The target was an ABM domain-containing protein from the bacterium Gimesia aquarii, and the sequence used may be just one domain of it. Its binding site combined strand residues with neighbouring helices and loops, offering aromatic and aliphatic side chains interspersed with acidic ones. The binder was a nanobody, numbered here sequentially along its chain and not by an antibody scheme. Every structure and outcome below was computed, and none was tested in the laboratory.

Target sequence: MIMSEKVIVEWAPFTLAEGISEPALLKASEALQEGFLRKQKGFLRRDLLKREGRQWVDVIHWASNEDASSAMQAVNESTSCQAYFQLMENIEAAEGDMVHFTKVRSWE

Starting nanobody: QVQLVESGGGLVQAGGSLRLSCAASGFTFSIHIMHWYRQAPGKEREWVAAIEAGDDDTHYADSVKGRFTISRDNAKNTVYLQMNSLKPEDTAVYYCNVRVPTGYYRTKEYWGQGTQVTVSA

Predicted starting complex, target first:
Amino acid sequence: MIMSEKVIVEWAPFTLAEGISEPALLKASEALQEGFLRKQKGFLRRDLLKREGRQWVDVIHWASNEDASSAMQAVNESTSCQAYFQLMENIEAAEGDMVHFTKVRSWE
Amino acid sequence: QVQLVESGGGLVQAGGSLRLSCAASGFTFSIHIMHWYRQAPGKEREWVAAIEAGDDDTHYADSVKGRFTISRDNAKNTVYLQMNSLKPEDTAVYYCNVRVPTGYYRTKEYWGQGTQVTVSA
Repeated sequence: MIMSEKVIVEWAPFTLAEGISEPALLKASEALQEGFLRKQKGFLRRDLLKREGRQWVDVIHWASNEDASSAMQAVNESTSCQAYFQLMENIEAAEGDMVHFTKVRSWE
Repeated sequence: QVQLVESGGGLVQAGGSLRLSCAASGFTFSIHIMHWYRQAPGKEREWVAAIEAGDDDTHYADSVKGRFTISRDNAKNTVYLQMNSLKPEDTAVYYCNVRVPTGYYRTKEYWGQGTQVTVSA
């Protein structure tokens, strides 16, 4: 029996810090992908999206809430995650800057 | 606790040079990108320069390219800003800055107390 799993879509917007080039972001992004995300249980898919200026979004698909939550905990021990996150401006008091969605339907 | 202490500011005539230092402690200096910012009276703080960790690639605001050079010494936990061909419009308090990751897509930003640079005509 195949259980219907609720894929979780993570919407993680960030602002790239001033002075950080797109090639530098992409290099750190690839290191994050290979050194961390690909190894996480339940990782399904990632898209890195660019907006105007220095605004970016990581969109990450997880097999479950538990898998997404476990990955969030594991970043504290990952040097590739640290190297990626330090490229970002952080607005400490920002509400709702990261959101998780349940994927209800998709079409190809 | 993270501390950043700037020094080397002062009064200089236009066309002159100064070298700023920022001594860092309380974090693993060698793996963090370091920044310089500045704030002139009555203006918003503006980014000046950055130096990456590892390969030490450097980046500059257009207003200072060719005149300012950022560098680092990981053995001394110190970042430098060499300022040449100074202009009166470079007059500002100069701040050292670092962003230290604290969790998933989160950083905490730290600032030094600043060092005054005054460029007279």

In the starting model, the binder's CDR3 laid Pro101, Tyr104 and Tyr105 around the target's Phe85. In CDR1, the backbones of Ile31 and Ile33 hydrogen-bonded to the target's Gln86, while framework Trp47 rested against the target's Glu18 and Gly19. This design served as the current lead until a variant displaced it. All mutations were in the binder, and the partners named for them belong to the target.

The first step, I33M/E52F/D55N/Y105L, came out far behind in the prediction, and the variant could not be placed reliably on the target. Ile33 had leaned on Gln86, and CDR2's Asp55 had formed a salt bridge with Lys27, while Glu52 only grazed Ala24. Tyr105 had sat among Ala12, Phe14, Tyr84, Phe85, Met88 and Met98, hydrogen-bonding to Asp58. Leucine offers neither the ring nor the hydroxyl, but the simultaneous mutations left the cause open.

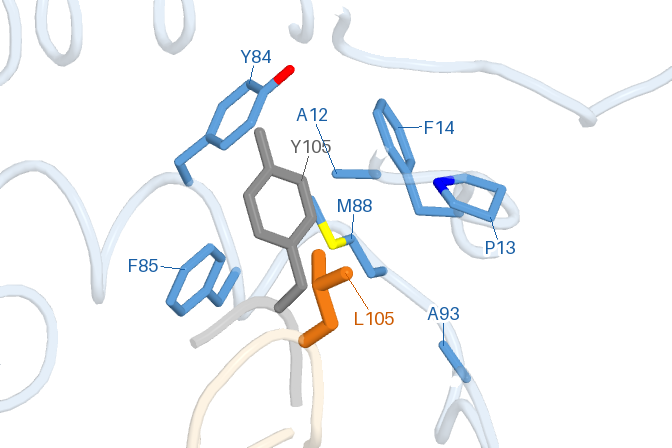
Y105L near the target's Phe14, Tyr84, Phe85 and Met88, with the old side chain gray, the new one orange and target residues blue. Only one of the repeated predictions is pictured each time, with dashes for its possible hydrogen bonds; some don't hold up in repeat predictions, and the text doesn't count them.

T107S, in CDR3, fell behind the current lead in the prediction. Thr107 had only skimmed the stretch around Phe85 and Met88. Serine made a hydrogen bond to the backbone of Met88, but the binder's Tyr105 lost touch with Met98. Removing threonine's methyl group may have loosened the loop's fit by more than the new bond repaid.

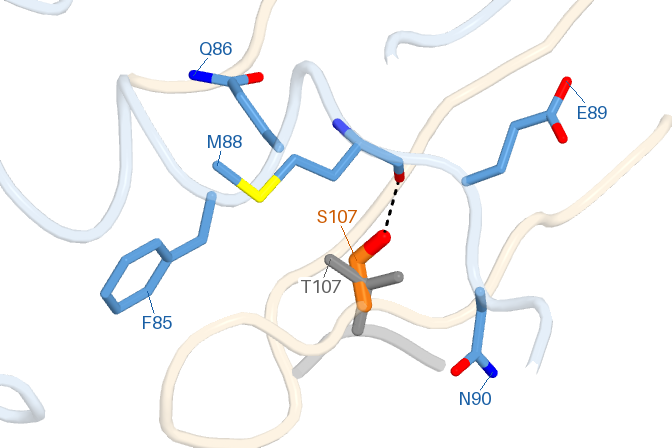
T107S beside the target's Phe85, Met88 and Glu89.

With I31A/P101G/Y105E, the design landed far behind, and no dependable binding mode was predicted. Pro101 had lain against Gln82, Phe85 and Gln86, and glycine removed both its ring and its rigidity. Glutamate at 105 would bring a negative charge into a largely nonpolar pocket beside Asp58. Either could have been costly, whereas Ile31's hydrogen bond had not used its side chain.

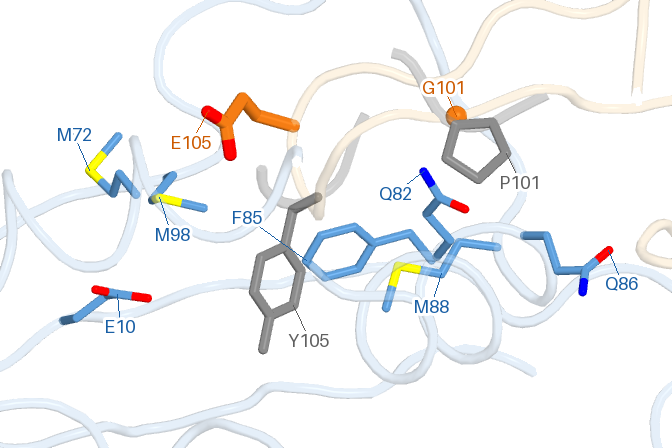
Y105E and P101G, laid onto the earlier design's pose, with the target's Gln82, Phe85, Gln86 and Met88.

R99K/Y105D/T107V also trailed by a wide margin, leaving the modelled placement uncertain. Arg99 had touched Ala17 and Glu89, and Thr107 had made only glancing contact. Aspartate in place of Tyr105 was the most drastic chemical change, being short and acidic, though this step could not separate it from the others.

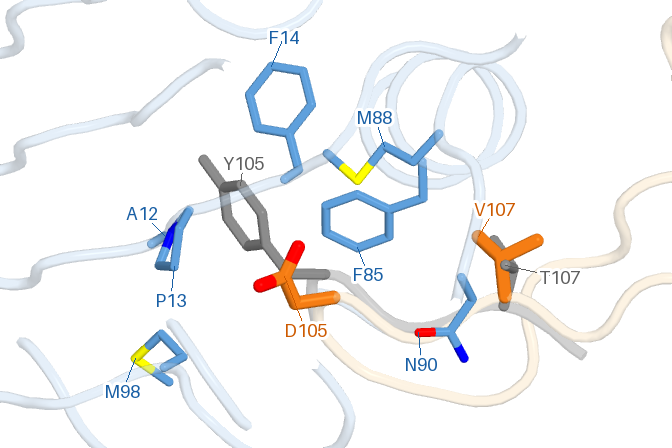
Y105D and T107V with the target's Ala12, Phe14, Phe85 and Met88.

Next, R99K alone came out ahead in the prediction and became the current lead. In this CDR3 position, lysine kept the positive charge and the contact with Ala17 but no longer lay against Glu89. Those contacts did not explain the gain, although later models showed Lys99 in a salt bridge with Glu89.

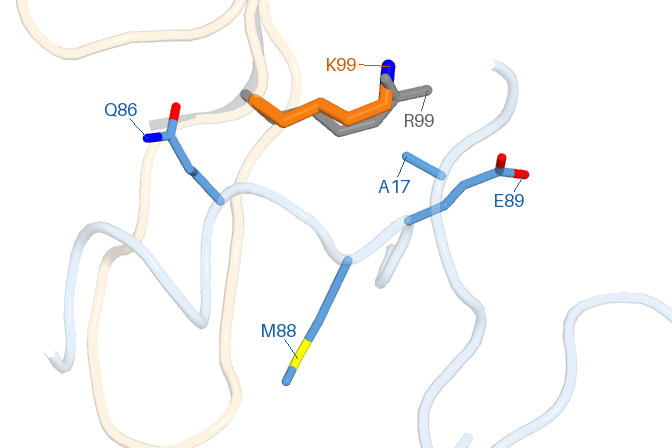
R99K near the target's Ala17 and Glu89.

Y104N finished about level with the current lead and was not kept. Asparagine preserved the hydrogen bond to Glu10 and the contacts with Met72 and Val75, while giving up Phe85 and Met98. That so small a residue could stand in suggested that the polar link mattered and that some ring contacts were dispensable.

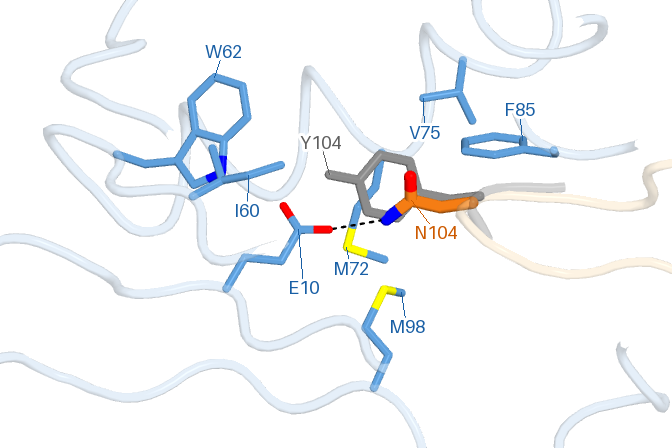
Y104N among the target's Glu10, Met72, Val75 and Phe85.

The prediction put I31T/E52N/Y104W ahead, and all three mutations were carried forward. Trp104 retained tyrosine's contacts and reached Phe36 as well. Its indole can donate a hydrogen bond to Glu10 while presenting a broader nonpolar face, a plausible but unisolated source of the gain. Thr31 kept the backbone bond to Gln86, and Asn52 merely brushed Ile20.

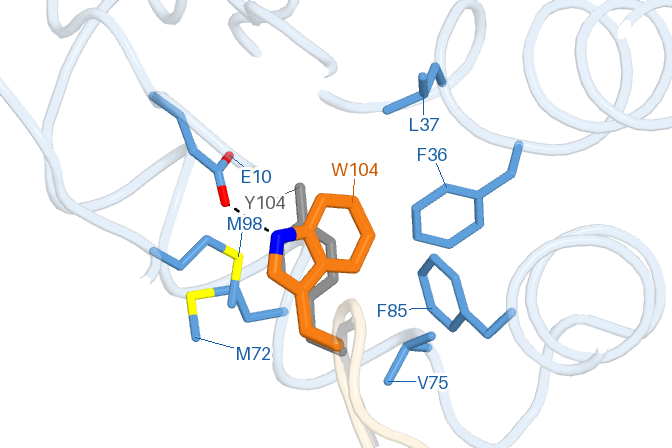
Y104W with the target's Glu10, Phe36, Met72, Val75 and Phe85.

A53P/T107V/K108E/E109S moved ahead again in the prediction and took over as the current lead. By then Thr107 touched Phe85 and hydrogen-bonded to the Met88 backbone, and the similarly shaped valine kept only the nonpolar contact. Glu109 had sat close to the target's Glu89, so neutral serine may have relieved a repulsion. Glu108 just reached Asn90, and CDR2's position 53 had no lasting contact before or after. No single mutation could be credited.

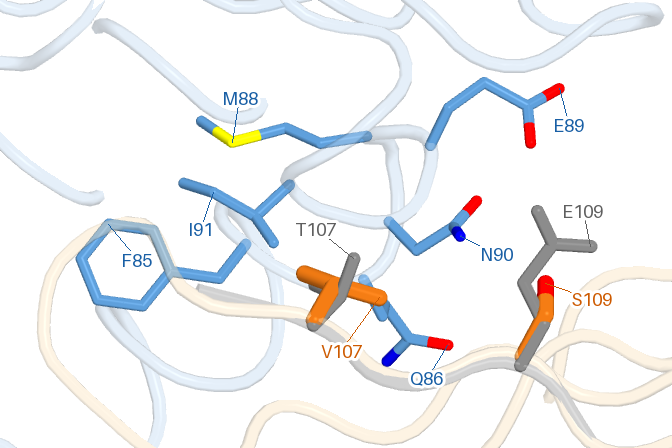
T107V and E109S near the target's Phe85, Glu89 and Asn90.

P101H/Y105H/R106K dropped far behind, with no trustworthy complex predicted. Histidine at 101 replaced a compact ring that had fitted against the helix carrying Phe85. At 105 it was shorter and more polar than tyrosine, and probably less able to span the pocket to Asp58. Arg106 had only grazed Ile91.

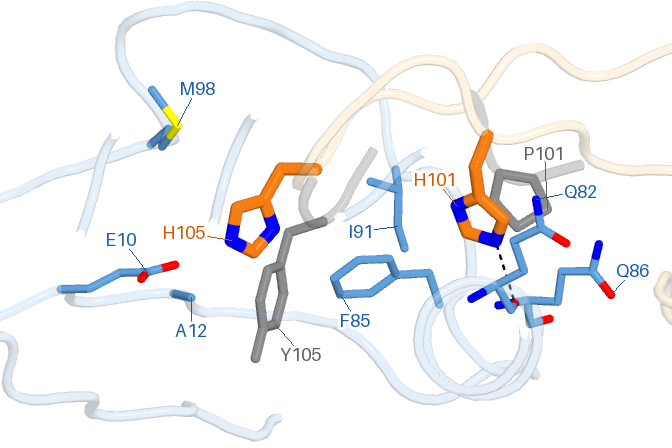
Y105H and P101H with the target's Ala12, Gln82, Phe85 and Gln86.

The step Y105R/R106G/S109D came out behind in the prediction. Arg105 touched Ala12 and Met98 but lost the aromatic neighbours and the bond to Asp58, despite its complementary charge. Asp109 put a negative charge back near Glu89, while Gly106 stayed marginal. Poorer pocket filling and renewed repulsion may both have contributed.

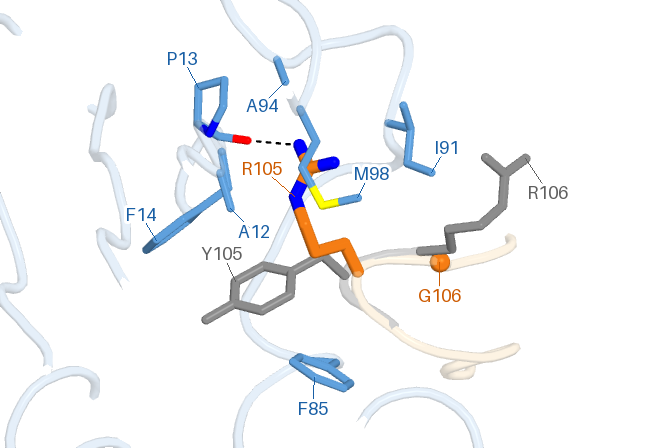
Y105R and R106G near the target's Ala12, Phe14, Phe85 and Ile91.

For K99Y/Y105M/E108Q/S109T, the predicted outcome lay far behind the current lead. Tyr99 touched Ala17 and Glu89 but could not reproduce lysine's salt bridge. Met105 kept Ala12, Phe14, Phe85 and Met88, yet lost Tyr84, Met98 and Asp58, suggesting that nonpolar bulk alone was insufficient. Positions 108 and 109 remained peripheral, and a new contact between the binder's Trp104 and Ile60 did not compensate.

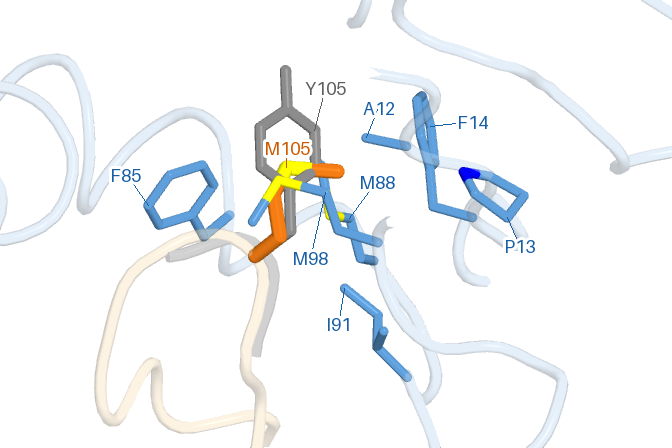
Y105M among the target's Ala12, Phe14, Phe85 and Met88.

T31V/P101N/Y105V/V107L ended far behind too, and the prediction settled on no convincing arrangement. Three of the replaced side chains, Pro101, Tyr105 and Val107, had shared Phe85. Polar asparagine, short valine and longer leucine would have reshaped that whole surface, so their individual costs were unknown.

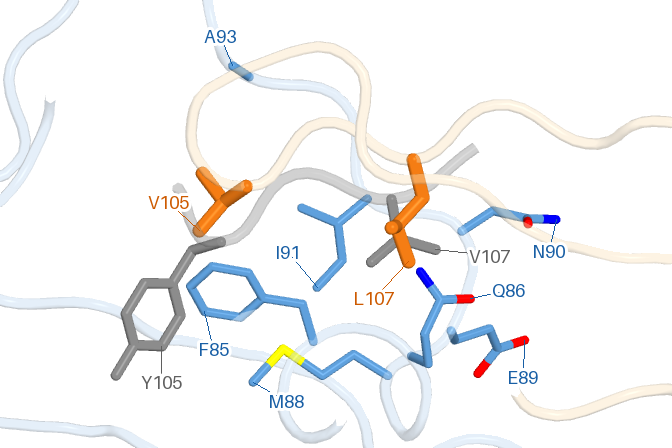
Y105V and V107L with the target's Phe85, Met88 and Ile91.

A large deficit in the prediction followed I33H/V107K/S109Y. His33 added a hydrogen bond to Gln86 and touched Ile20 and Leu87. Lys107 left Phe85 for Met88, Glu89 and Asn90, and both it and Tyr109 bonded to the backbone of that loop. The binder's Ala50 also met Gly19, but its Tyr105 lost Phe14. New contacts at the rim may have come at the expense of the central fit.

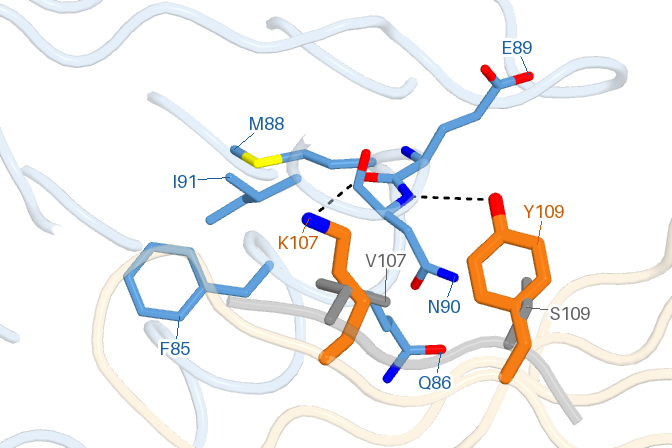
V107K and S109Y beside the target's Met88, Glu89 and Asn90.

T31A made essentially no difference in the prediction, and threonine stayed. Alanine kept the hydrogen bond to Gln86, as expected for an interaction made through the backbone.

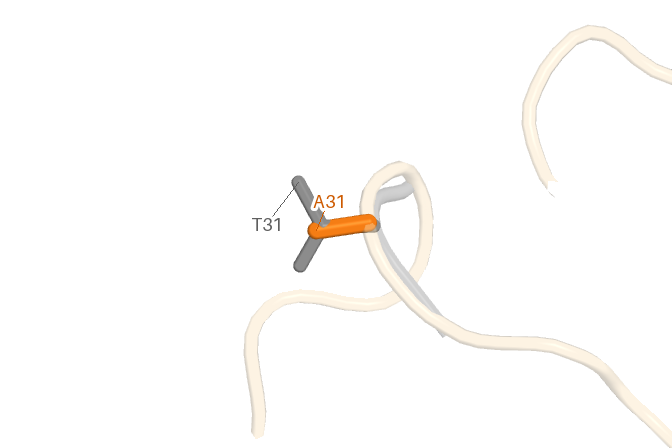
T31A, with no target residue close enough to be drawn.

H59S/K99R/Y105M/R106G came out far behind the current lead. Arg99 kept Ala17 without the salt bridge to Glu89, and Met105 again missed Asp58, Tyr84 and Met98. With glycine at 106, the loop appeared to shift: the binder's Trp104 and Val107 formed backbone bonds with Ala94 and Ile91, while Trp104 lost Phe36 and Met98. Position 59, in CDR2, stayed at the edge of Gly19.

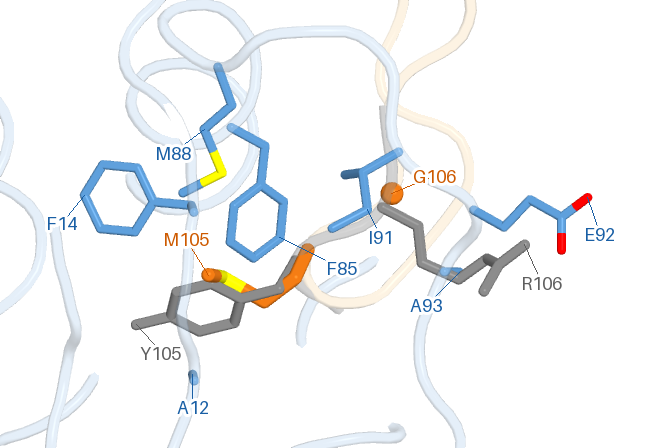
Y105M and R106G near the target's Phe14, Phe85, Ile91 and Ala93.

The prediction placed H59D/G103L/W104L a long way behind. Leu104 kept Met72, Val75, Phe85 and Met98, but lost Phe36 and could not hydrogen-bond to Glu10. Leu103 added bulk for only a faint touch on Phe85, and Asp59 settled against Gly19. The binder's Val107 also moved from Phe85 to Asn90. Losing the Glu10 bond or glycine's flexibility could each have mattered.

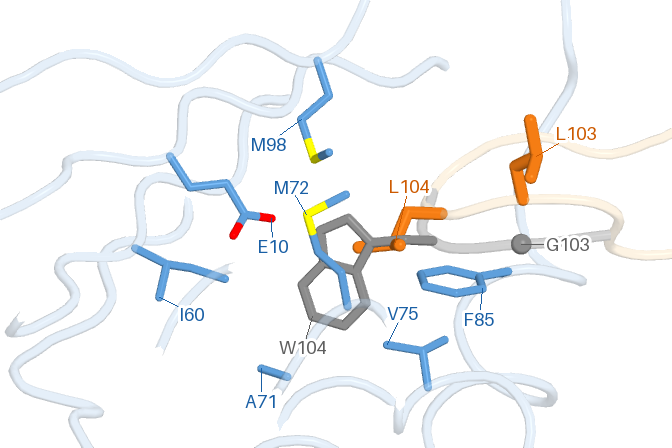
W104L and G103L with the target's Glu10, Met72, Val75 and Phe85.

W104Y/V107P/E108K/S109E finished behind in the prediction. Tyr104 held the Glu10 bond but lost Phe36, and Pro107 traded Phe85 for Met88 and Glu89. Pro107 and Glu109 hydrogen-bonded with Asn90, while Lys108 made no persistent contact. The binder's Arg106 gained backbone partners in Pro13 and Gly96, but the added polar contacts apparently did not offset the losses.

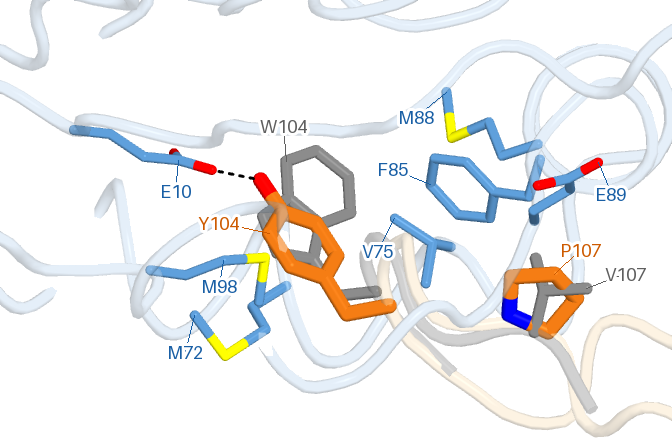
W104Y and V107P with the target's Glu10, Phe85, Met88 and Glu89.

The best design overall therefore carried I31T/E52N/A53P/R99K/Y104W/T107V/K108E/E109S. It came out far ahead of the starting nanobody in the prediction, with a confidently modelled interface.

Final nanobody: QVQLVESGGGLVQAGGSLRLSCAASGFTFSTHIMHWYRQAPGKEREWVAAINPGDDDTHYADSVKGRFTISRDNAKNTVYLQMNSLKPEDTAVYYCNVKVPTGWYRVESYWGQGTQVTVSA

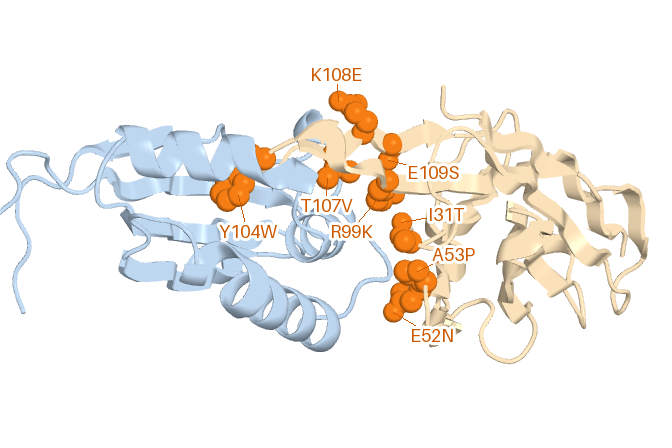
The final complex, with the target pale blue, the binder pale orange and side chains that differ from the start shown as orange spheres.

For this target, the predictions favored a CDR3 fitted closely around Phe85. At binder position 105 they favored tyrosine, with its ring in the nonpolar pocket and its hydroxyl available to Asp58. Every variant that replaced it fell behind, although each carried other mutations too. Position 104 appeared to want a hydrogen-bond donor for Glu10, with tryptophan also reaching Phe36. Compact Pro101 and Val107 completed the surface against Phe85, and lysine was preferred to arginine at 99, near Glu89. CDR1 held Gln86 through its backbone, leaving some side-chain freedom at 31, and Trp47 covered Glu18 and Gly19. The predictions argued for caution with an acidic residue at 109 and with added bulk at 103 or 107, and against gaining hydrogen bonds at the rim at the expense of the aromatic core.